# Mutations at the interface between a minibinder and an archaeal acetyltransferase

The target was a GNAT family acetyltransferase from Archaea, or possibly one domain of it: MSQDLTYELLGWPPGGPKLPLDHKRFSYAGKFVMTNTGKAVARDGETIVAAIAFNEDRTDEHTLWLRYVTVARDRRGEGIGPELVSLVRDHAVERGYERIRIAVNNPFAYEALYRAGFTYTGETTGIAELVLEYQPSTPGENGTTTERERDTYQDGLDEFRDRDLSGDETAFLESRVGSEPPDR

The starting design was a 90-residue minibinder: GLSQEEIQREILERTEQILQILQSENKDLEKIMELILEIEYLLEDFKNKKIAKKIMSMISFLSNNPEAVDDEELLKEAISKTKEAIEALR

The predicted pose of the binder on its target:
Amino acid sequence: MSQDLTYELLGWPPGGPKLPLDHKRFSYAGKFVMTNTGKAVARDGETIVAAIAFNEDRTDEHTLWLRYVTVARDRRGEGIGPELVSLVRDHAVERGYERIRIAVNNPFAYEALYRAGFTYTGETTGIAELVLEYQPSTPGENGTTTERERDTYQDGLDEFRDRDLSGDETAFLESRVGSEPPDR
Amino acid sequence: GLSQEEIQREILERTEQILQILQSENKDLEKIMELILEIEYLLEDFKNKKIAKKIMSMISFLSNNPEAVDDEELLKEAISKTKEAIEALR
């Protein structure tokens, strides 16, 4: 019996509900008490199993930032986070946003976001997170985009290779040496 | 754009406000999280990795332990991490 999850948009910036998440199940539970961010959730029945908070870029009203994504610790690795990101992404496209951005701090999130259509911008935050971006208008008009796309993907993986990594992260990165970005 | 010194000063001011709230009778968790979000915005352009690590230790603790406003042991650790961040910023 696979997941029977529902994904629900609860509010759009500059407002959304306070979400009282159990800090024992969710990282960043405190971030979800704010009411000045948009919110979306994934539910298993009536139980929240993932949440996302998002708002507009401070200075560019055409850019939406996915600020915090959290999945219940016992539900991680099931693809729930990327699916919730994809819900918000699609709503943002409908609302006319030109760019959707997210900062990631581990190679598994990096890979998952590539599968959701995000690509590495080459930018990092002041705390060394990698900035990925989704653009609704599809590029790829030139005949060498696959080579450039692979190089950009590998540049982001190289950023992680220079860090203190778990054994699982190291094994994952070794398996991706020279590979093309994953299918969307 | 703000200079690195101006960014650091802005982060310090907000971190001091967080400490004041944590030490107050009526600990407003929403205000703490708003200040943290403002600090995170400032960190996007802040380049001092050593100081940023101390700030992120405080941010991570508060974000993952919202009950610190009601729990004496967690409150002590929240205050300690906030004071460490302030020391690094000064």

The binder's second helix lay across target Val33 and Met34 and a polar area that included Lys31, Arg58, Arg67 and Tyr68. Its third and fourth helices met the target between His23 and Lys31, and the third also reached loop residue Ile127. All structures and binding outcomes described here were computed, and none was measured. Each candidate was made from, and compared with, the best design so far, called the template.

## E30W

Binder Glu30, in the second helix, formed a salt bridge with target Lys18. With tryptophan in its place, the candidate was predicted to bind far worse. It could not be placed reliably on the target, perhaps because the large ring did not fit where a flexible, polar side chain had been.

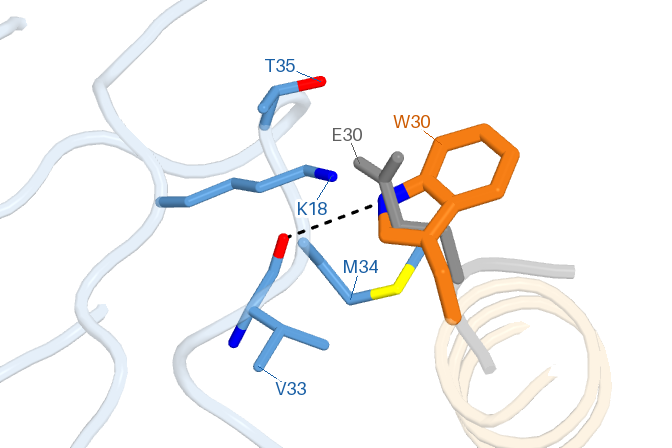
E30W near target Lys18, Val33, Met34 and Thr35, with the old side chain gray, the new one orange and target residues blue. Dashes in these pictures mark polar contacts in a single prediction; the text counts only contacts that most of the models share.

## E40F, E44L and N64T

In the binder's second helix, Glu40 paired with target Lys31 and both hydrogen-bonded to and rested against Tyr68. Glu44 paired with Arg58 and Arg67 and made a backbone hydrogen bond with Gly126. Asn64, in the third helix, bonded to the backbone of Tyr28. The predicted effect of replacing all three was strongly negative. No dependable binding mode emerged, and the loss could not be assigned to any one mutation.

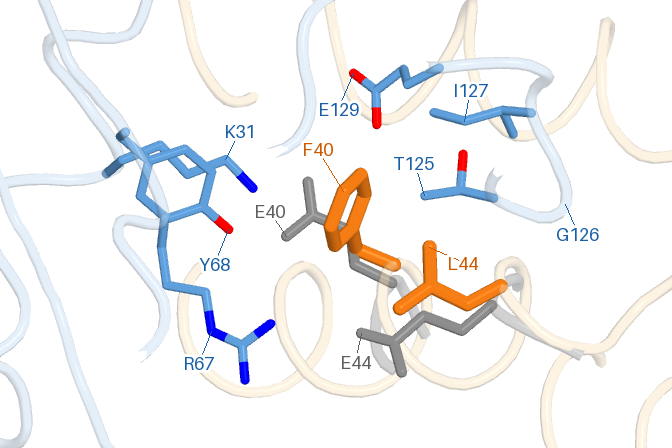
E40F and E44L, overlaid on the template's pose, near target Lys31, Arg67, Tyr68 and Thr125 to Ile127.

## F46Y, S63Q and E67L

Binder Phe46, in a loop, only grazed target Gly126. Ser63, in the third helix, touched Tyr28 and hydrogen-bonded to Ala29, Gly30 and Lys31, while Glu67, in the fourth, bonded to His23. Together the mutations were predicted to weaken binding, and the complex became uncertain. Glutamine may have crowded the serine's close approach to the target backbone, although this was not tested alone.

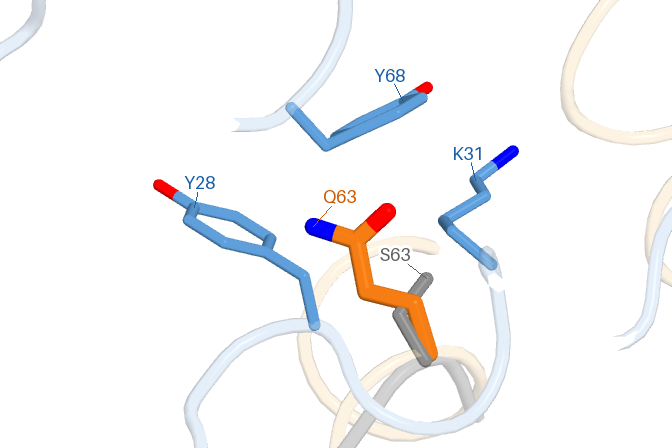
S63Q near target Tyr28, Lys31 and Tyr68.

## A52L

Ala52, in the binder's third helix, was just within reach of target Ile127. The leucine candidate was about equal to the template by the score and was not kept. The longer side chain did pack against Ile127, but this added hydrophobic contact apparently counted for little.

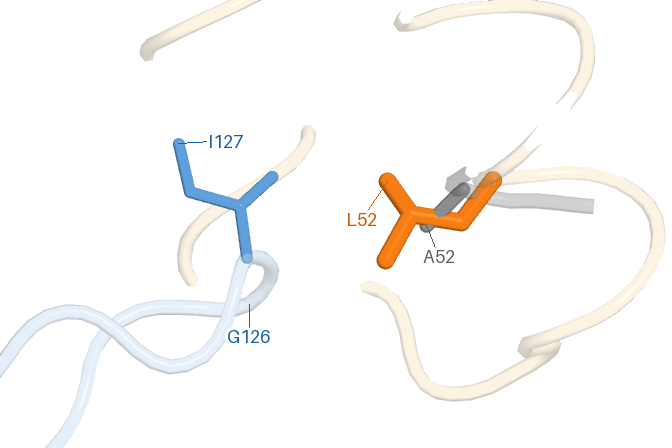
A52L near target Gly126 and Ile127.

## L29W, L43K and E44Y

These mutations all fell in the binder's second helix. Leu29 lay against target Val33, Leu43 brushed Gly126 and Ile127, and Glu44 engaged Arg58, Arg67 and Gly126. The candidate was predicted to bind worse, and its position on the target was unresolved. Added bulk beside Val33 or a charge beside Ile127 might have been responsible, but the three effects could not be separated.

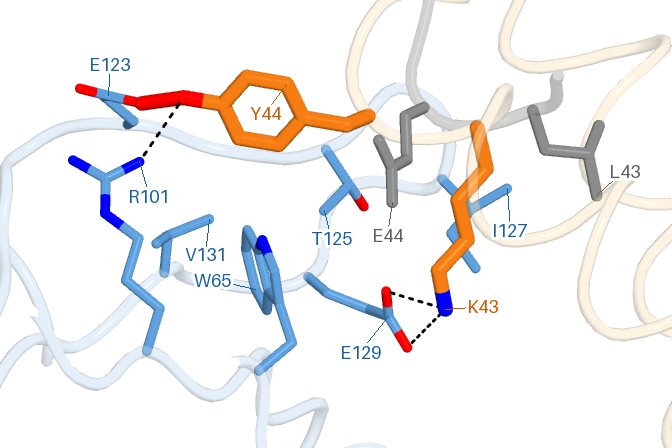
E44Y and L43K near target Trp65, Arg101, Glu123, Thr125, Ile127 and Glu129.

## E40P

Proline replaced binder Glu40, the partner of target Lys31 and Tyr68. This was predicted to weaken binding greatly. No trustworthy complex was obtained. Proline could supply neither the salt bridge nor the side-chain hydrogen bond, and it probably also disturbed the second helix.

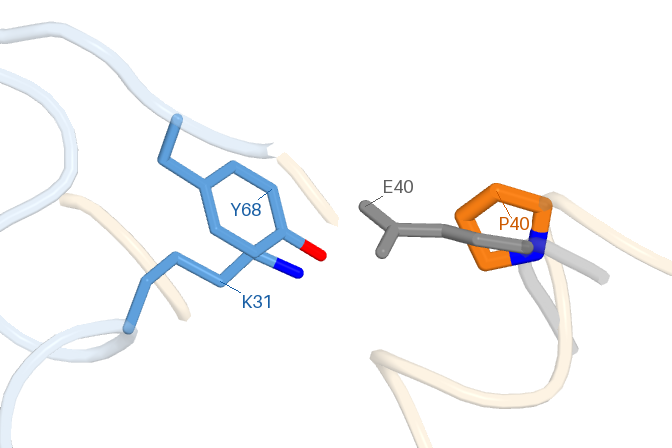
E40P, overlaid on the template's pose, near target Lys31 and Tyr68.

## Y41W

Binder Tyr41, in the second helix, hydrogen-bonded to target Asn55 and lay against Arg58 and Arg67. The tryptophan candidate was inferior by the score. The new ring kept only the Arg58 contact, and binder Glu44 came close to the like-charged target Asp57. The larger side chain seemed to fit poorly and to shift its surroundings.

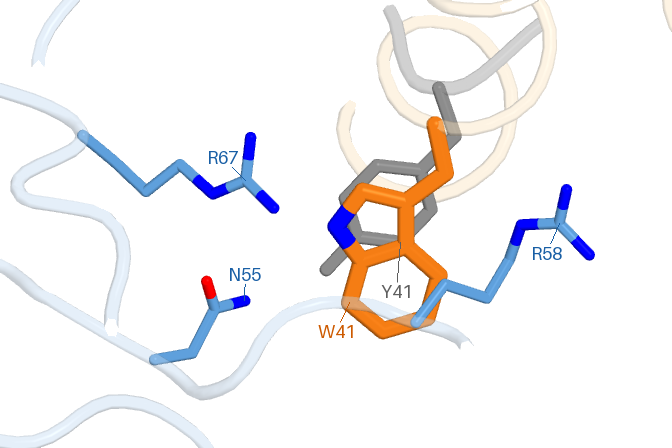
Y41W near target Asn55, Arg58 and Arg67.

## E40Q

Glutamine kept the approximate shape of binder Glu40, which contacted target Lys31 and Tyr68, but removed its charge. The predicted effect was negative, and the binder no longer had a well-defined placement. Since glutamine can still hydrogen-bond and suits a helix, the result suggested that the charge pairing with Lys31 mattered.

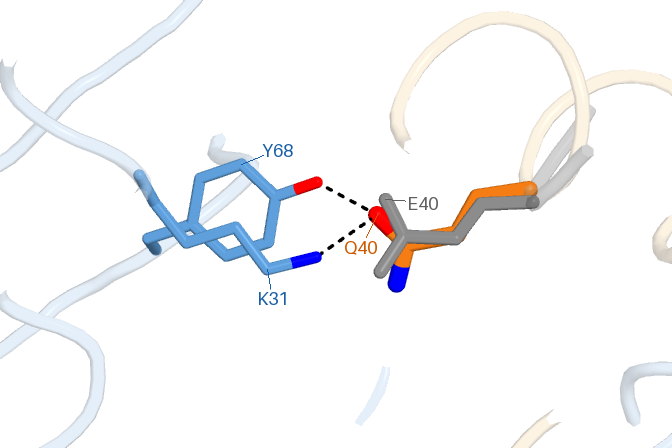
E40Q near target Lys31 and Tyr68.

## Y41I

Binder Tyr41, with its contacts to target Asn55, Arg58 and Arg67, was exchanged for isoleucine. The candidate was predicted to bind better and became the template. Ile41 packed against Arg67 and gave up the Asn55 hydrogen bond. Binder Leu37 gained contacts with Arg67 and Tyr68, and Leu43 gained a backbone hydrogen bond with Gly126, although Ser63 lost its bond to Lys31. The smaller side chain probably let the helix settle more closely, consistent with the opposite result for tryptophan.

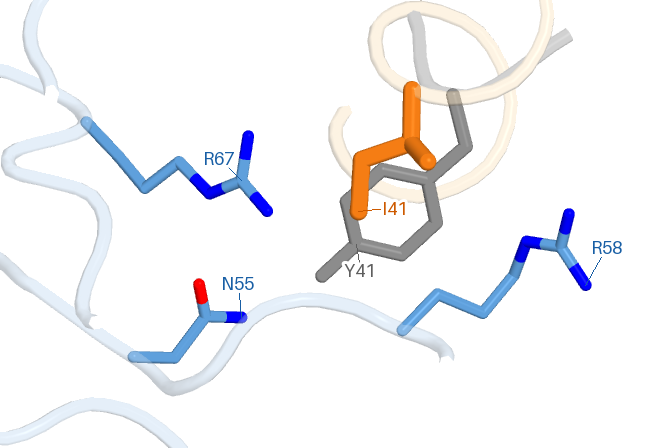
Y41I near target Asn55, Arg58 and Arg67.

## N64P

Binder Asn64 hydrogen-bonded to the backbone of target Tyr28. Proline at this position was predicted to weaken binding. It only skimmed His23 and Tyr28 to Gly30, and binder Glu67 lost contact with His23. New contacts from binder Ile41, Ser63 and Asn65 did not compensate. The likely causes were the missing hydrogen bond and proline's constraint on the backbone.

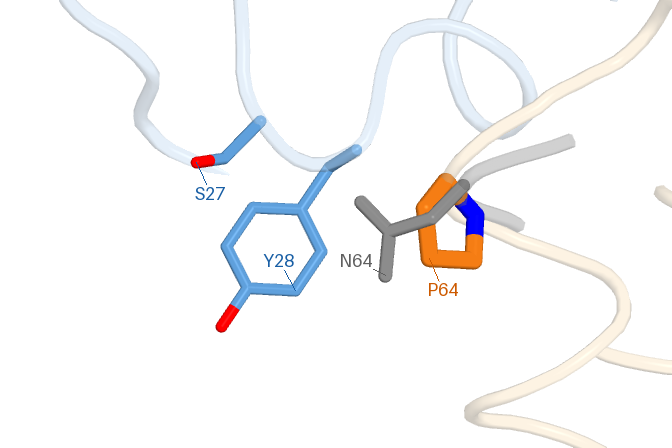
N64P near target Ser27 and Tyr28.

## E44F

In this template, binder Glu44 formed a salt bridge with target Arg67 and a backbone hydrogen bond with Gly126. The phenylalanine candidate was far superior by the score and was carried forward. Phe44 preserved the backbone bond and packed against Trp65 and Thr125. Covering this partly aromatic surface was apparently worth more than the salt bridge. It also suggested that losing Glu44's charge did not by itself explain the earlier results for combinations containing E44L or E44Y.

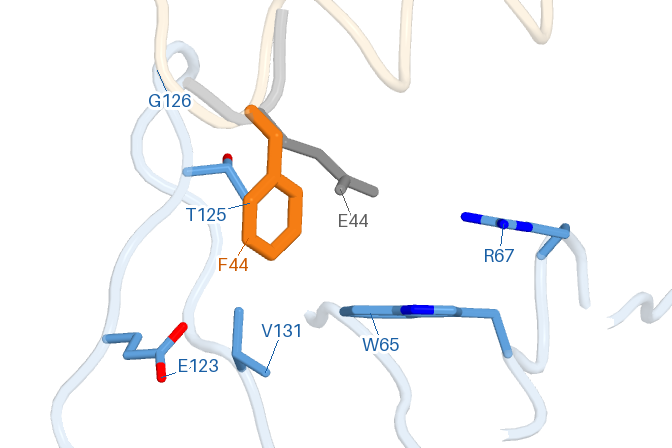
E44F near target Trp65, Arg67, Glu123, Thr125, Gly126 and Val131.

## E34Y, F44V and E67L

Binder Glu34, in the second helix, rested on target Met34 and Asn36. Phe44 covered Trp65 and Thr125, and Glu67 bonded to His23. With all three mutated, the candidate was predicted to bind much worse. Tyr34 added hydrogen bonds to Thr35 and Leu67 still touched His23, but Val44 lost Trp65 and the Gly126 bond. Binder Glu30, Ser63 and Asn64 also lost contacts. Given the effect of E44F, removal of the ring was the likeliest cause, though it was not isolated here.

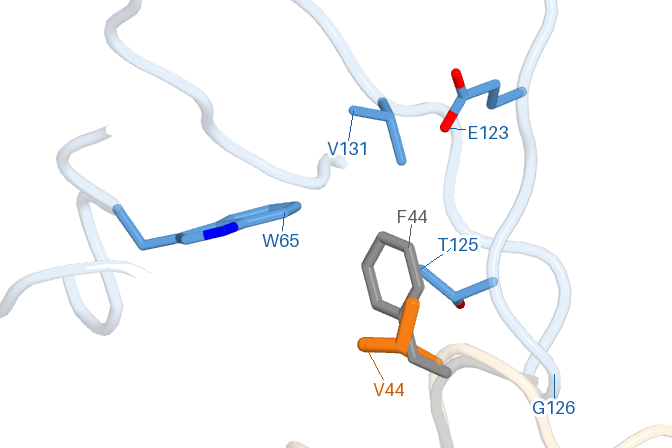
F44V near target Trp65, Glu123, Thr125, Gly126 and Val131.

## L37M

Leu37, in the binder's second helix, sat against target Met34, Arg67 and Tyr68. Methionine left predicted binding essentially unchanged, so leucine stayed. Met37 kept Met34 and Tyr68 and traded Arg67 for Thr37, suggesting that either hydrophobic side chain could fill the space.

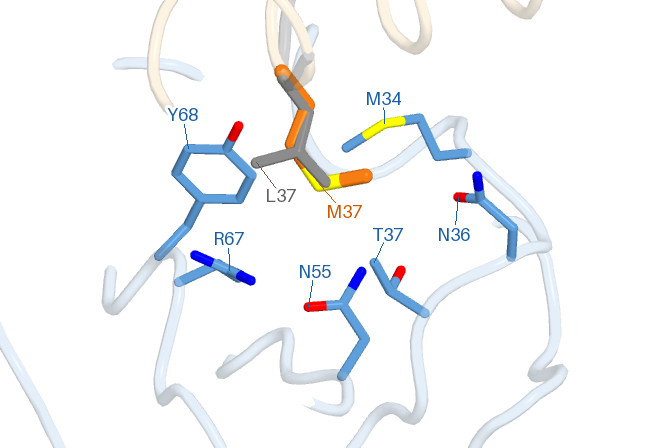
L37M near target Met34, Asn36, Thr37, Asn55, Arg67 and Tyr68.

## L37K

Lysine was next placed at binder position 37, where leucine touched target Met34, Arg67 and Tyr68. The predicted effect was large and negative, with no credible docked arrangement. Because the similarly long methionine was tolerated, the problem was probably a positive charge in a hydrophobic space beside Arg67.

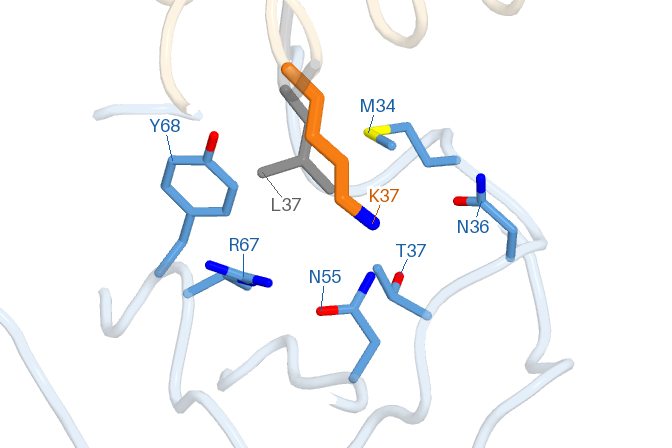
L37K near target Met34, Asn36, Thr37, Asn55, Arg67 and Tyr68.

## L29K

Binder Leu29 made a hydrophobic contact with target Val33. The lysine candidate was far inferior by the score. Lys29 scarcely reached Val33, while binder Ser63 and Asn64 lost their packing against Tyr28 and Ser63 lost its backbone bond with Ala29. The leucine therefore seemed to help seat the binder beyond its own contact.

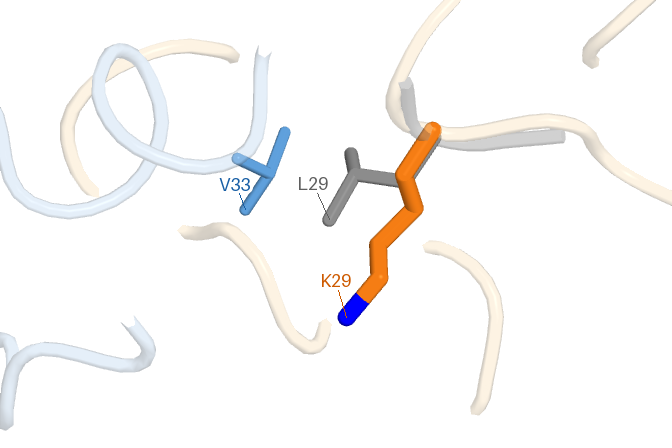
L29K near target Val33.

## F46Y

Binder Phe46, only marginally in contact with target Gly126, was now changed to tyrosine alone. The predicted effect was neutral, and the template was retained. Tyr46 was just as peripheral, and its hydroxyl found no target partner.

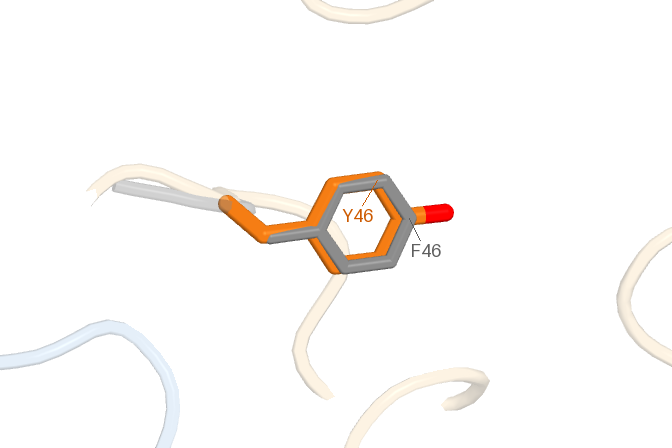
F46Y, with no target residue near enough to be drawn.

## E67A

Binder Glu67 lay against and hydrogen-bonded to target His23. Shortened to alanine, it gave a candidate predicted to bind about as well, which was not adopted. Ala67 had no persistent target contact, so the His23 interaction appeared dispensable in this template.

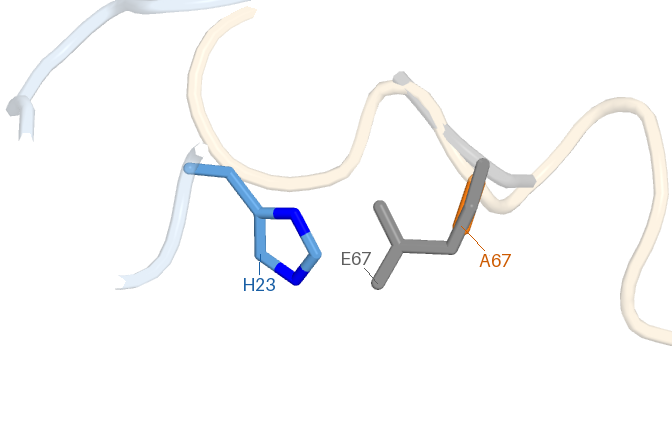
E67A near target His23.

## E34N, E38D and E67Q

Binder Glu34 touched target Met34 and Asn36, Glu38 in the same helix had no lasting target contact, and Glu67 bonded to His23. The combination was predicted to strengthen binding and became the template. Asn34 stayed against Met34 and hydrogen-bonded to Asn36, Asp38 formed a salt bridge with Arg58, and Gln67 preserved the His23 contacts. Binder Pro66 gained Ala29, whereas Leu37 lost Arg67 and Tyr68 and Asn64 lost its packing against Tyr28. The shorter side chains at 34 and 38 may have placed their polar groups better, but no mutation could be credited individually.

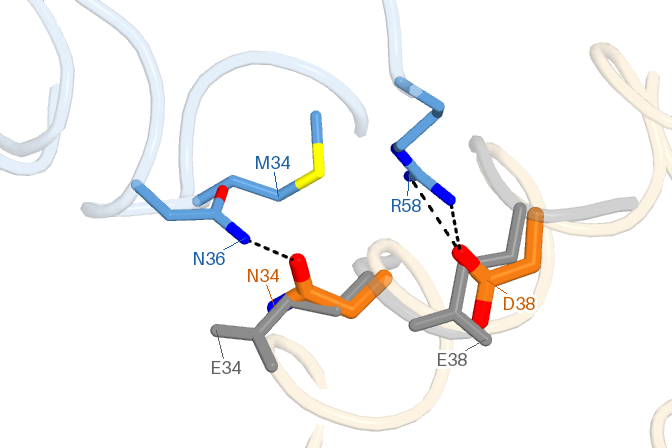
E34N and E38D near target Met34, Asn36 and Arg58.

## The final design and the preferences of the target

The best design carried E34N, E38D, Y41I, E44F and E67Q: GLSQEEIQREILERTEQILQILQSENKDLEKIMNLILDIEILLFDFKNKKIAKKIMSMISFLSNNPQAVDDEELLKEAISKTKEAIEALR

It was predicted to bind far better than the starting design, with a confidently modelled interface.

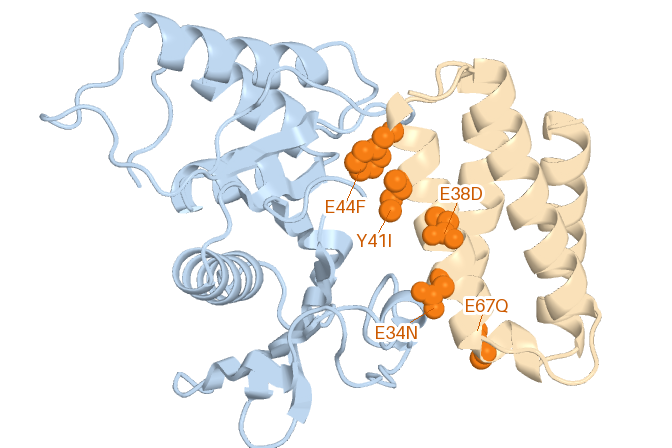
The whole final complex, with the target pale blue, the binder pale orange and side chains that differ from the start as orange spheres.

The predictions favored an interface carried mainly by the binder's second helix. Its hydrophobic face called for leucine at 29 against target Val33, leucine or methionine at 37 against Met34, a compact isoleucine at 41 against Arg67, and phenylalanine at 44 against Trp65 and Thr125. Binder Met33, never varied, also covered Val33 and Met34.

Among polar positions, the predictions favored glutamate at 40 for target Lys31 and Tyr68, glutamate over tryptophan at 30, where it finally bonded to Thr35, and asparagine at 64 for the Tyr28 backbone. Asn34, Asp38 and Gln67 were supported only as a set. Backbone hydrogen bonds from binder residues 43 and 44 to Gly126, and from Ser63 to Ala29 and Gly30, completed the modelled interface, while positions 46, 52 and 67 tolerated the single changes tried. The predictions argued against lysine at 29 or 37, tryptophan at 30 or 41, proline at 40 or 64, and loss of the negative charge at 40.